# Designing an antibody Fv against nitrogen regulatory protein P-II

Target, bacterial nitrogen regulatory protein P-II (residues unprefixed): MNEIKLHPLKKLEIILQGEHREFATDLLDRAGVKGYTIIGNLSGKGAHGMYEGHLMFNEDDVLIMIIAAVPPSLFDSLLEGFLPFFEAHSGVILVSDIQVGRLVKFMG

Starting Fv (heavy chain H: and light chain L:, each numbered sequentially): VH: QVQLQQSGAELAKPGASVNLSCKASGYTFTNVFMHWVKQRPGQGLEWIGYIYVKYGFISYNQQFKDKATLTADKSSSTAYMQLSRLTYEDSSVYYCARRELILFPNEQLSEVWGTGTTVTVSS VL: DVLMTQIPLSLPVSLGDQASISCRSSQNLRLTETLTRLEWYLQKPGQSPKLLIYKASNRASGVPDRFSGSGSGTDFTLKISRVEAEDLGVYYCFQRGYAPYTFGSGTKLEIK

A model of the two together, with the target as the first chain:
């Protein structure tokens, strides 16, 4: 750890139905977020039955999670962009403060 | 530079429907919220709802959910609000307001209002 | 629905006076440490509303610095340090923290 420079970032975990993937990735791309990871085919339980998407039989109807580490300077803008989605559709955005190390020792 | 052209005044009978339009000019229409607001004569402002044009996401004030229907047509850069089952209480000025969500660092919010469409419901 | 209470309902002033308008929300409008979903609008006679303040304290583009917004999660104030004739009209606070979004009842700023 002392040999790795840590960078403070916000981690976003965005849980939504797969049919809305393009909205979420478009917003991240437009904000200048350089990368994100999509975890598909989720199951779980929510207060309003968000797990009903698990009963659907195509990939657009299942829950996904999009994980992105973003600079804090972009966070308010990203949150403003996601708020109308979560007013109209089920889903959640989980936010944590993280530090990310760049592993310069990794052999390329 | 951005302007919102609202449709002309509407005169309708109770029970009818009217379609109000709000056409944006000046640049891309798709990455905006189009809000609709009601103002009865001599009264304050009531938020009706919005549509996020690119993906058609809609949020309604519950009081208007059975009264108003919001749509948008990206190809014509026009947002629409249909008011149904009109009553005298629907006589008002109706505004559209465009709120751009530009995700550039340090950019201020952009919001443009139309000049309003007067709807008069009389028998 | 979130109730937005404005005080006063009418505010007679002389030009050059300071003016202060209060708005109280029945719900906390602070979404994050940096994001409070409270706005102020001015509707001049015969015109559409115009955004003055967003995020409780940020002036919209083109709004003079004599307008300032402040507030906590439920209690908000709009101040005009030196009223000019173009400032006359009805001021509304507006919350976007909870759907349905709601306006206050308005405060009419008018000449004594």
């Amino acid at each position: 750890m002392n040999e790795i420079k840590l960078h403070p970032l916000k981690k976003l975990e965005i849980i939504l139905q797969g049919e809305h993937r393009e909205f979420a990735t478009d917003l991240l791309d437009r904000a200048g977020v350089k990368g994100y990871t999509i975890i598909g085919n989720l199951s779980g339980k929510g207060a309003h039955g968000m797990y009903e998407g698990h009963l659907m039989f195509n990939e657009d109807d299942v829950l996904i999670m999009i994980i992105a580490a973003v600079p804090p300077s972009l966070f308010d803008s990203l949150l403003e962009g996601f708020l109308p989605f979560f007013e109209a559709h089920s889903g959640v955005i989980l936010v944590s403060d993280i530090q990310v190390g760049r592993l310069v020792k990794f052999m390329g | 530079q951005v302007q919102l052209q609202q449709s002309g005044a509407e005169l309708a009978k109770p029970g009818a429907s009217v379609n109000l339009s709000c056409k944006a000019s000046g640049y891309t229409f798709t990455n905006v919220f189009m809000h609709w607001v009601k103002q009865r004569p001599g009264q304050g402002l009531e938020w009706i709802g919005y549509i996020y044009v690119k993906y058609g996401f809609i949020s309604y004030n519950q009081q208007f959910k059975d009264k108003a229907t919001l749509t948008a047509d990206k190809s014509s850069s026009t947002a629409y609000m249909q008011l149904s089952r009109l009553t005298y209480e629907d006589s008002s000025v109706y505004y559209c307001a465009r709120r751009e969500l530009i995700l550039f660092p340090n950019e201020q919010l952009s919001e443009v209002w139309g000049t309003g469409t007067t709807v008069t419901v009389s028998s | 629905d979130v109730l937005m209470t404005q005080i006063p309902l009418s505010l007679p002033v002389s030009l050059g006076d300071q003016a202060s308008i209060s708005c109280r929300s029945s719900q906390n409008l602070r979404l994050t440490e940096t994001l409070t979903r409270l706005e102020w609008y001015l509707q001049k006679p015969g015109q559409s509303p115009k955004l003055l303040i967003y995020k409780a304290s940020n002036r919209a583009s083109g709004v003079p610095d004599r307008f300032s917004g402040s507030g906590s999660g439920t209690d908000f104030t709009l101040k005009i340090s030196r009223v000019e004739a173009e400032d006359l009209g009805v001021y509304y606070c507006f919350q976007r923290g909870y759907a349905p979004y709601t306006f206050g009842s308005g405060t009419k700023l008018e000449i004594k």

Nothing here is measured: every structure and every effect on binding is a model's prediction.

## 1. H:Tyr52, H:Tyr55 and H:Leu101

This candidate changes H:tyrosine 52 to isoleucine, H:tyrosine 55 to asparagine and H:leucine 101 to valine. Both CDR-H2 tyrosines rest against Phe23, and H:Tyr55 also hydrogen-bonds to Asp26. In CDR-H3, H:Leu101 touches Gly81.

The predicted effect on binding is strongly detrimental, and the starting design remains the running best. The complex cannot be modelled reliably, so new contacts are unknown. Removing both rings from Phe23 is a plausible cause, but no single replacement can be blamed.

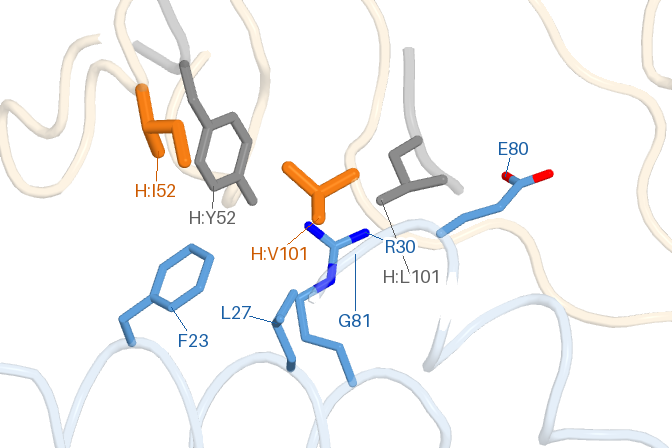
H:leucine 101 to valine and H:tyrosine 52 to isoleucine, with old side chains gray, new ones orange, and target residues including Phe23 and Gly81 blue. Only one of the repeated predictions is pictured each time, with dashes for its possible hydrogen bonds; a bond that most other predictions lack is treated as absent in the text.

## 2. H:Leu103

The replacement is H:leucine 103 to phenylalanine, in CDR-H3, where the leucine only grazes Ser77.

This binder is expected to bind about as tightly as the running best, which stays. The ring reaches Leu27, Arg30, Ala31 and Ser77, and its backbone hydrogen-bonds to Ser77. Meanwhile, the light chain loses its packing against Leu83, which may offset the gain.

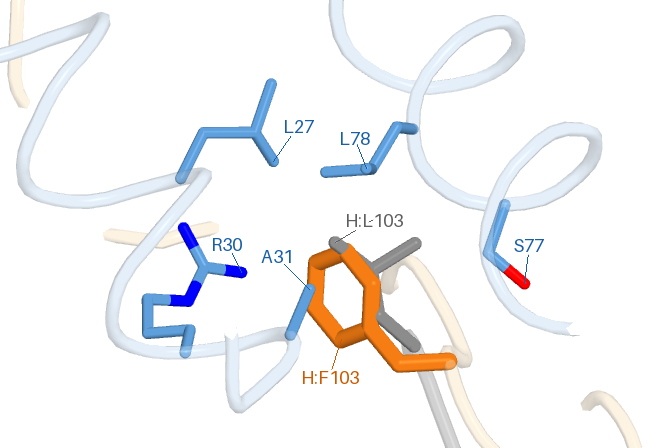
H:leucine 103 to phenylalanine, beside Leu27, Arg30, Ala31 and Ser77.

## 3. H:Asn31 and L:Thr34

Here we change H:asparagine 31 to isoleucine and L:threonine 34 to isoleucine. The asparagine, in CDR-H1, lies against Arg30 and hydrogen-bonds to it. The threonine, in CDR-L1, hydrogen-bonds to Asp76.

Incorporating the pair is predicted to reduce affinity sharply, and both are dropped. No trustworthy binding arrangement emerges. Isoleucine's side chain cannot hydrogen-bond, so it probably makes a poor neighbor for these charged residues, though the two effects cannot be separated.

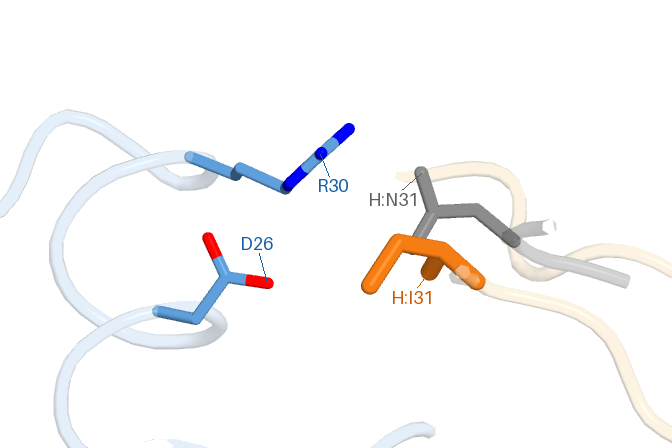
H:asparagine 31 to isoleucine, near Asp26 and Arg30.

## 4. H:Leu101

The candidate changes H:leucine 101 to histidine. The leucine's packing partner is Gly81.

The modelled effect on binding is favorable, and this becomes the running best. Histidine fits against Phe23, Leu27 and Gly81, and hydrogen-bonds to Arg30 and the Gly81 backbone. A flat ring with polar nitrogens seems to suit a site that mixes hydrophobic and polar groups. Elsewhere, L:Lys55 gains a salt bridge to Glu80, while H:Asn31 loses its hydrogen bond to Arg30.

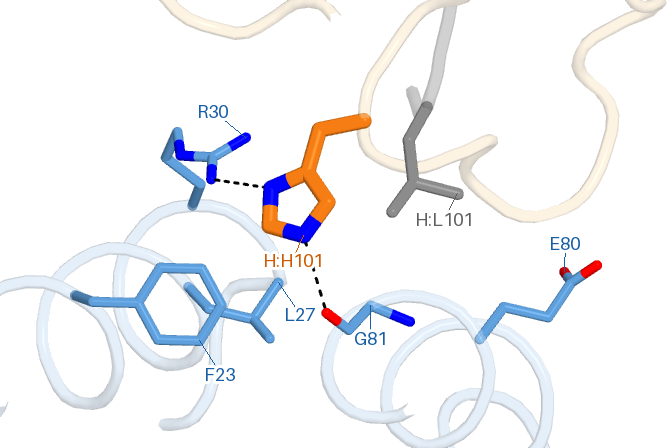
H:leucine 101 to histidine, among Phe23, Leu27, Arg30 and Gly81.

## 5. L:Arg37

We change L:arginine 37 to serine in CDR-L1. The arginine forms a salt bridge with Glu80.

Following this replacement, the binder is expected to bind less tightly, so arginine stays. Serine, short and uncharged, makes no lasting target contact. The L:Lys55 bridge to the same glutamate apparently cannot stand in for the arginine.

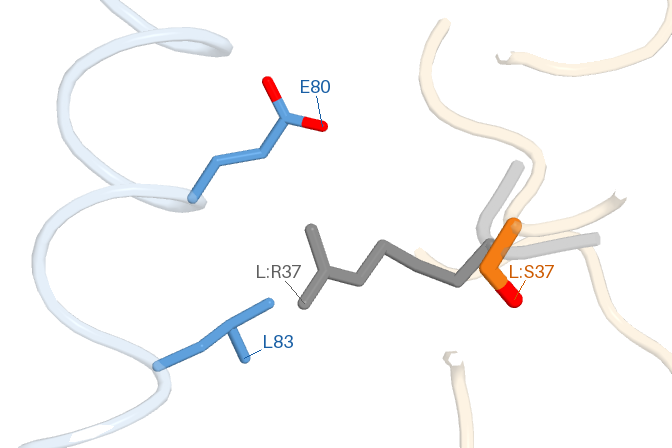
L:arginine 37 to serine, near Glu80 and Leu83.

## 6. H:Phe33, H:Leu103 and L:Thr34

The replacements are H:phenylalanine 33 to threonine, H:leucine 103 to serine and L:threonine 34 to aspartate. H:Phe33, in CDR-H1, covers Pro84. The H:Leu103 backbone now hydrogen-bonds to Ser77, and L:Thr34 bonds to Asp76.

Incorporating these is predicted to leave affinity about the same, and none is kept. H:Thr33 still meets Pro84, H:Ser103 loses steady contact, and L:Asp34 puts a negative charge beside Asp76. H:His101 trades Phe23, Leu27 and its Arg30 bond for Pro84, while H:Asn31 regains its bond to Arg30 and H:Tyr52 reaches Pro84. These shifts may compensate, but the contacts do not clearly explain the tie.

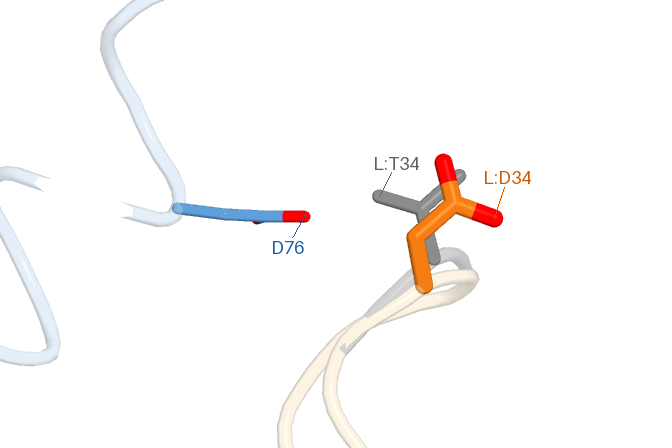
L:threonine 34 to aspartate, next to Asp76.

## 7. H:Tyr52

This candidate changes H:tyrosine 52 to phenylalanine, removing the hydroxyl from a ring that leans on Phe23.

The computed effect on binding is roughly neutral, and tyrosine is retained. Phenylalanine keeps the Phe23 contact, suggesting that the ring does the useful work here.

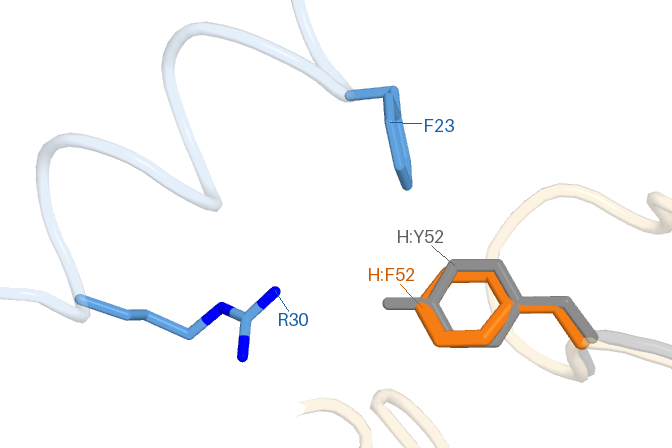
H:tyrosine 52 to phenylalanine, with Phe23 and Arg30.

## 8. L:Arg30 and L:Ala99

We change L:arginine 30 to leucine and L:alanine 99 to leucine. The arginine, in CDR-L1, has no stable target contact. The alanine, in CDR-L3, touches Glu87.

This binder is predicted to bind more tightly, and both replacements enter the running best. L:Leu30 stays clear of the target, and L:Leu99 lies against Glu87, perhaps covering more of its aliphatic stem. H:Tyr50 gains packing with Glu87 and H:Ile102 with Ser77, while H:Tyr50 loses its bond to the Pro84 backbone and L:Tyr101 its packing with Glu87. Neither leucine can be credited alone.

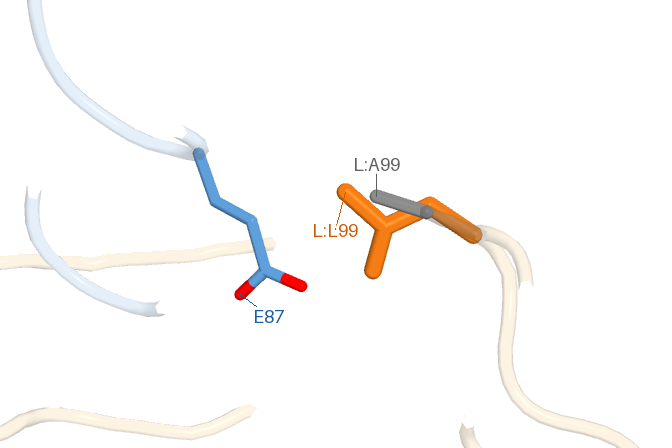
L:alanine 99 to leucine, beside Glu87.

## 9. H:His101, H:Phe104 and L:Arg37

The candidate changes H:histidine 101 to isoleucine, H:phenylalanine 104 to aspartate and L:arginine 37 to asparagine. The histidine contacts Phe23, Leu27, Arg30 and Gly81. H:Phe104, in CDR-H3, lies over Arg30 and Ala31, and L:Arg37 pairs with Glu80.

Incorporating these is expected to reduce affinity, so the running best stands. H:Ile101 retains only Gly81, H:Asp104 has no steady partner, and L:Asn37 merely brushes Glu80 and Leu83. Losing the histidine's hydrogen bonds and the salt bridge probably both count, as candidates 4 and 5 suggest.

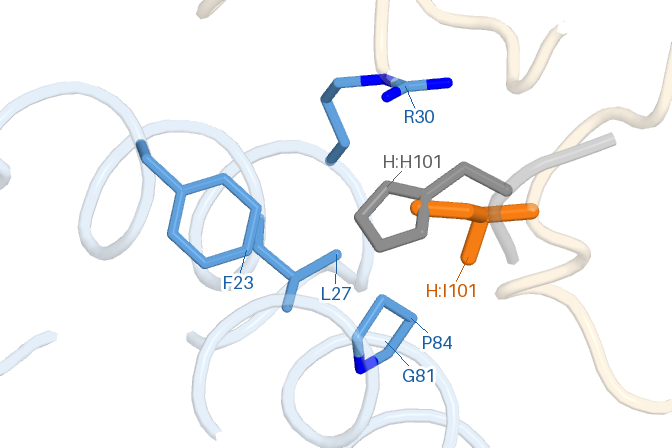
H:histidine 101 to isoleucine, among Phe23, Leu27, Arg30 and Gly81.

## 10. H:Phe57

The replacement is H:phenylalanine 57 to valine, in CDR-H2. The ring nestles among Phe23, Pro84, Phe85, Ala88 and His89.

The predicted effect on binding is detrimental, and phenylalanine stays. Valine reaches only Phe85 and His89. It is hydrophobic too, but seems too small to span this largely nonpolar patch.

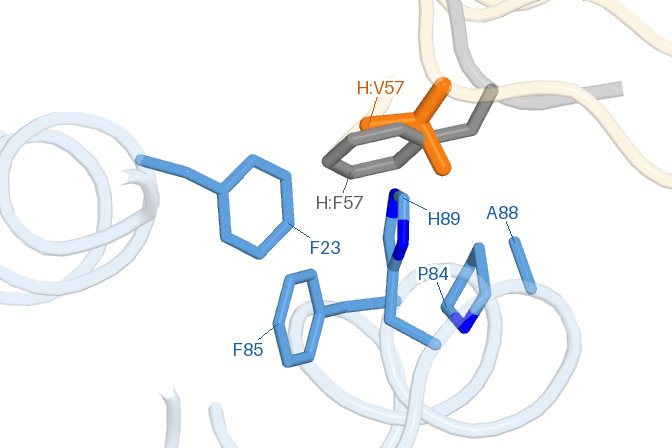
H:phenylalanine 57 to valine, with Phe23, Pro84, Phe85, Ala88 and His89.

## 11. H:Phe104

Here we change H:phenylalanine 104 to asparagine, replacing the ring that covers Arg30 and Ala31.

This binder is expected to bind about as tightly as the running best, and is not carried forward. Asparagine only skims Ser77, and H:Ile102 loses Leu27 and Ser77. However, H:Leu103 picks up Leu27 and Arg30, so the loop may compensate by presenting a neighboring side chain.

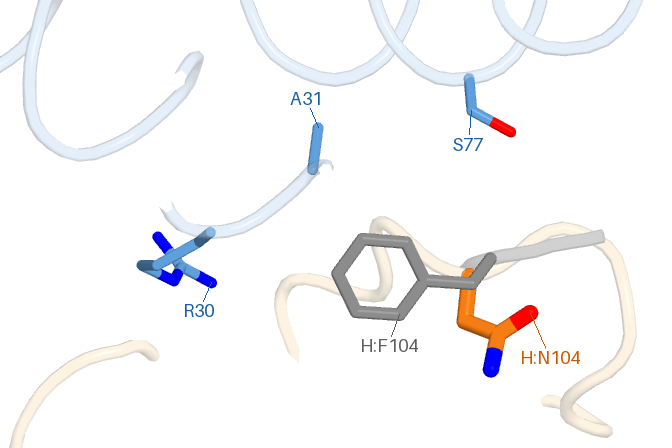
H:phenylalanine 104 to asparagine, near Arg30, Ala31 and Ser77.

## 12. H:Ile102 and H:Phe104

This candidate changes H:isoleucine 102 to leucine and H:phenylalanine 104 to leucine, both in CDR-H3. The isoleucine touches Leu27 and Ser77, and the phenylalanine touches Arg30 and Ala31.

Incorporating the pair is predicted to boost affinity, giving a new running best. H:Leu102 keeps Leu27 and Ser77 and adds Arg30 and Ala31, while H:Leu104 holds only Ala31. Leucine branches farther from the backbone than isoleucine and may fit better once the nearby ring is gone, but the gain belongs to the pair.

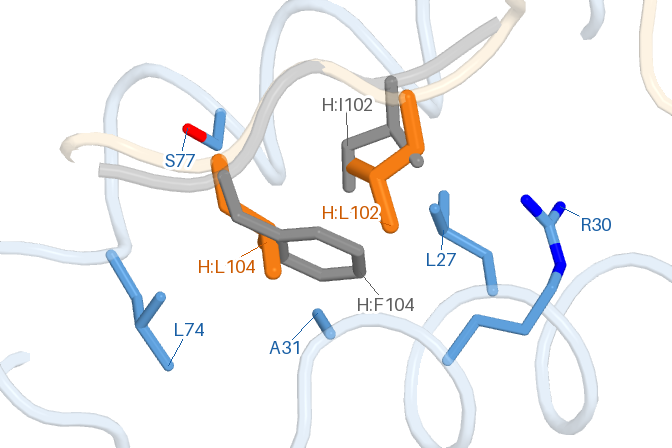
H:isoleucine 102 to leucine and H:phenylalanine 104 to leucine, with Leu27, Arg30, Ala31 and Ser77.

## 13. H:Phe33, H:Tyr50 and H:Leu103

We change H:phenylalanine 33 to valine, H:tyrosine 50 to phenylalanine and H:leucine 103 to glutamine. Both rings contact Pro84, and H:Tyr50, in CDR-H2, also hydrogen-bonds to Glu87. The H:Leu103 backbone bonds to Ser77.

The modelled effect on binding is about neutral, so the running best is unchanged. H:Val33 loses Pro84, while H:Phe50 sits against Pro84 and Glu87 without the hydrogen bond. H:Gln103 preserves the Ser77 bond, which uses only backbone atoms. The contacts do not show why the losses cost so little.

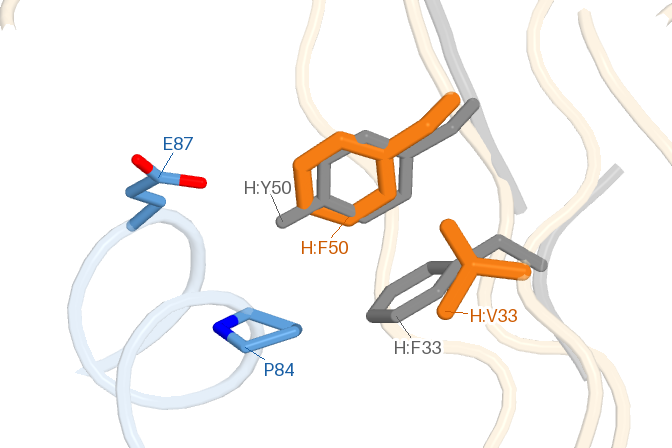
H:tyrosine 50 to phenylalanine and H:phenylalanine 33 to valine, near Pro84 and Glu87.

## 14. H:Phe33, H:Met34 and L:Thr34

The replacements are H:phenylalanine 33 to leucine, H:methionine 34 to isoleucine and L:threonine 34 to serine. H:Phe33 rests on Pro84, its CDR-H1 neighbor H:Met34 has no consistent target contact, and L:Thr34 hydrogen-bonds to Asp76.

Following these replacements, the binder is predicted to bind more tightly and becomes the running best. H:Leu33 keeps Pro84, L:Ser34 keeps the Asp76 bond, and H:Ile34 remains out of contact. H:Tyr55 gains packing against Asp26. The loops may settle better, but such similar contacts leave the gain largely unexplained.

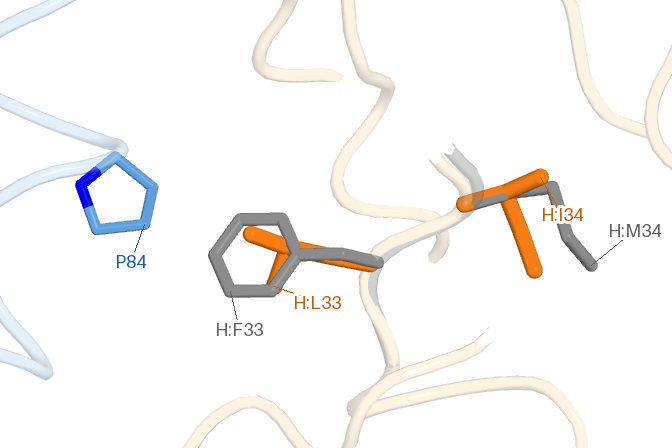
H:phenylalanine 33 to leucine and H:methionine 34 to isoleucine, near Pro84.

## 15. H:Tyr55 and H:Phe57

The candidate changes H:tyrosine 55 to isoleucine and H:phenylalanine 57 to glutamate. The tyrosine lies along Glu22, Phe23 and Asp26 and hydrogen-bonds to Asp26. The phenylalanine contacts Phe23, Pro84, Phe85 and His89.

Incorporating these is expected to reduce affinity, and neither is kept. H:Ile55 retains only Phe23. H:Glu57 touches Ala88 and hydrogen-bonds to His89, but leaves Phe23, Pro84 and Phe85. That new bond probably cannot repay the lost aromatic packing and the Asp26 bond.

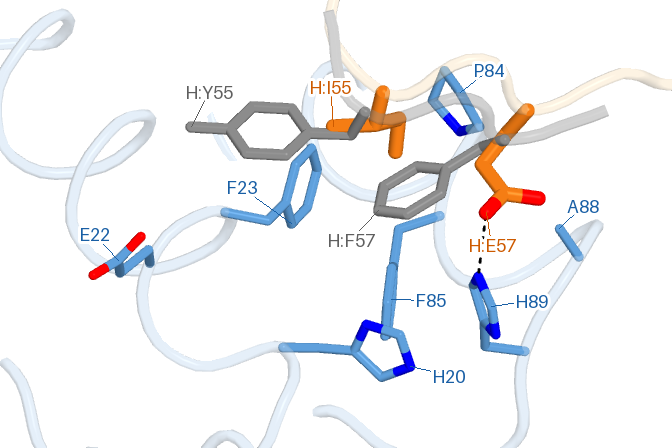
H:phenylalanine 57 to glutamate and H:tyrosine 55 to isoleucine, with Glu22, Phe23, Pro84, Phe85 and His89.

## What the target wants

The best design overall is candidate 14, which also carries the replacements from candidates 4, 8 and 12. It is predicted to bind far better than the start, with a confidently modelled interface.

Final sequence: VH: QVQLQQSGAELAKPGASVNLSCKASGYTFTNVLIHWVKQRPGQGLEWIGYIYVKYGFISYNQQFKDKATLTADKSSSTAYMQLSRLTYEDSSVYYCARREHLLLPNEQLSEVWGTGTTVTVSS VL: DVLMTQIPLSLPVSLGDQASISCRSSQNLLLTESLTRLEWYLQKPGQSPKLLIYKASNRASGVPDRFSGSGSGTDFTLKISRVEAEDLGVYYCFQRGYLPYTFGSGTKLEIK

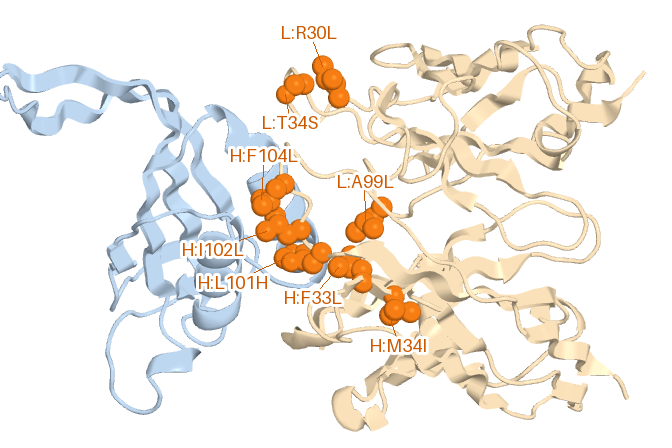
The final complex, with the target pale blue, the binder pale orange, and side chains that differ from the start as orange spheres.

The predictions favor aromatic rings around Phe23, Pro84 and Phe85. Phenylalanine suits H:57, and either tyrosine or phenylalanine serves at H:52. Tyrosine at H:55 also supplies a hydrogen bond to Asp26.

In CDR-H3, they favor histidine at H:101, which both packs and hydrogen-bonds between the helical segments carrying Arg30 and Gly81. Leucines at H:102 and H:104 together suit the surface around Leu27 and Ala31, while H:103 tolerates varied side chains.

The acidic residues call for positive or hydrogen-bonding partners: L:Arg37 and L:Lys55 at Glu80, H:Lys54 at Asp26, and a small hydroxyl side chain at L:34 for Asp76. Of these, only L:Arg37 is tested alone. Leucines at H:33 and L:99 are favored only as parts of combinations.

The predictions argue against shrinking H:Phe57, stripping several rings from CDR-H2, removing the charge at L:37, or making H:31 and L:34 hydrophobic together.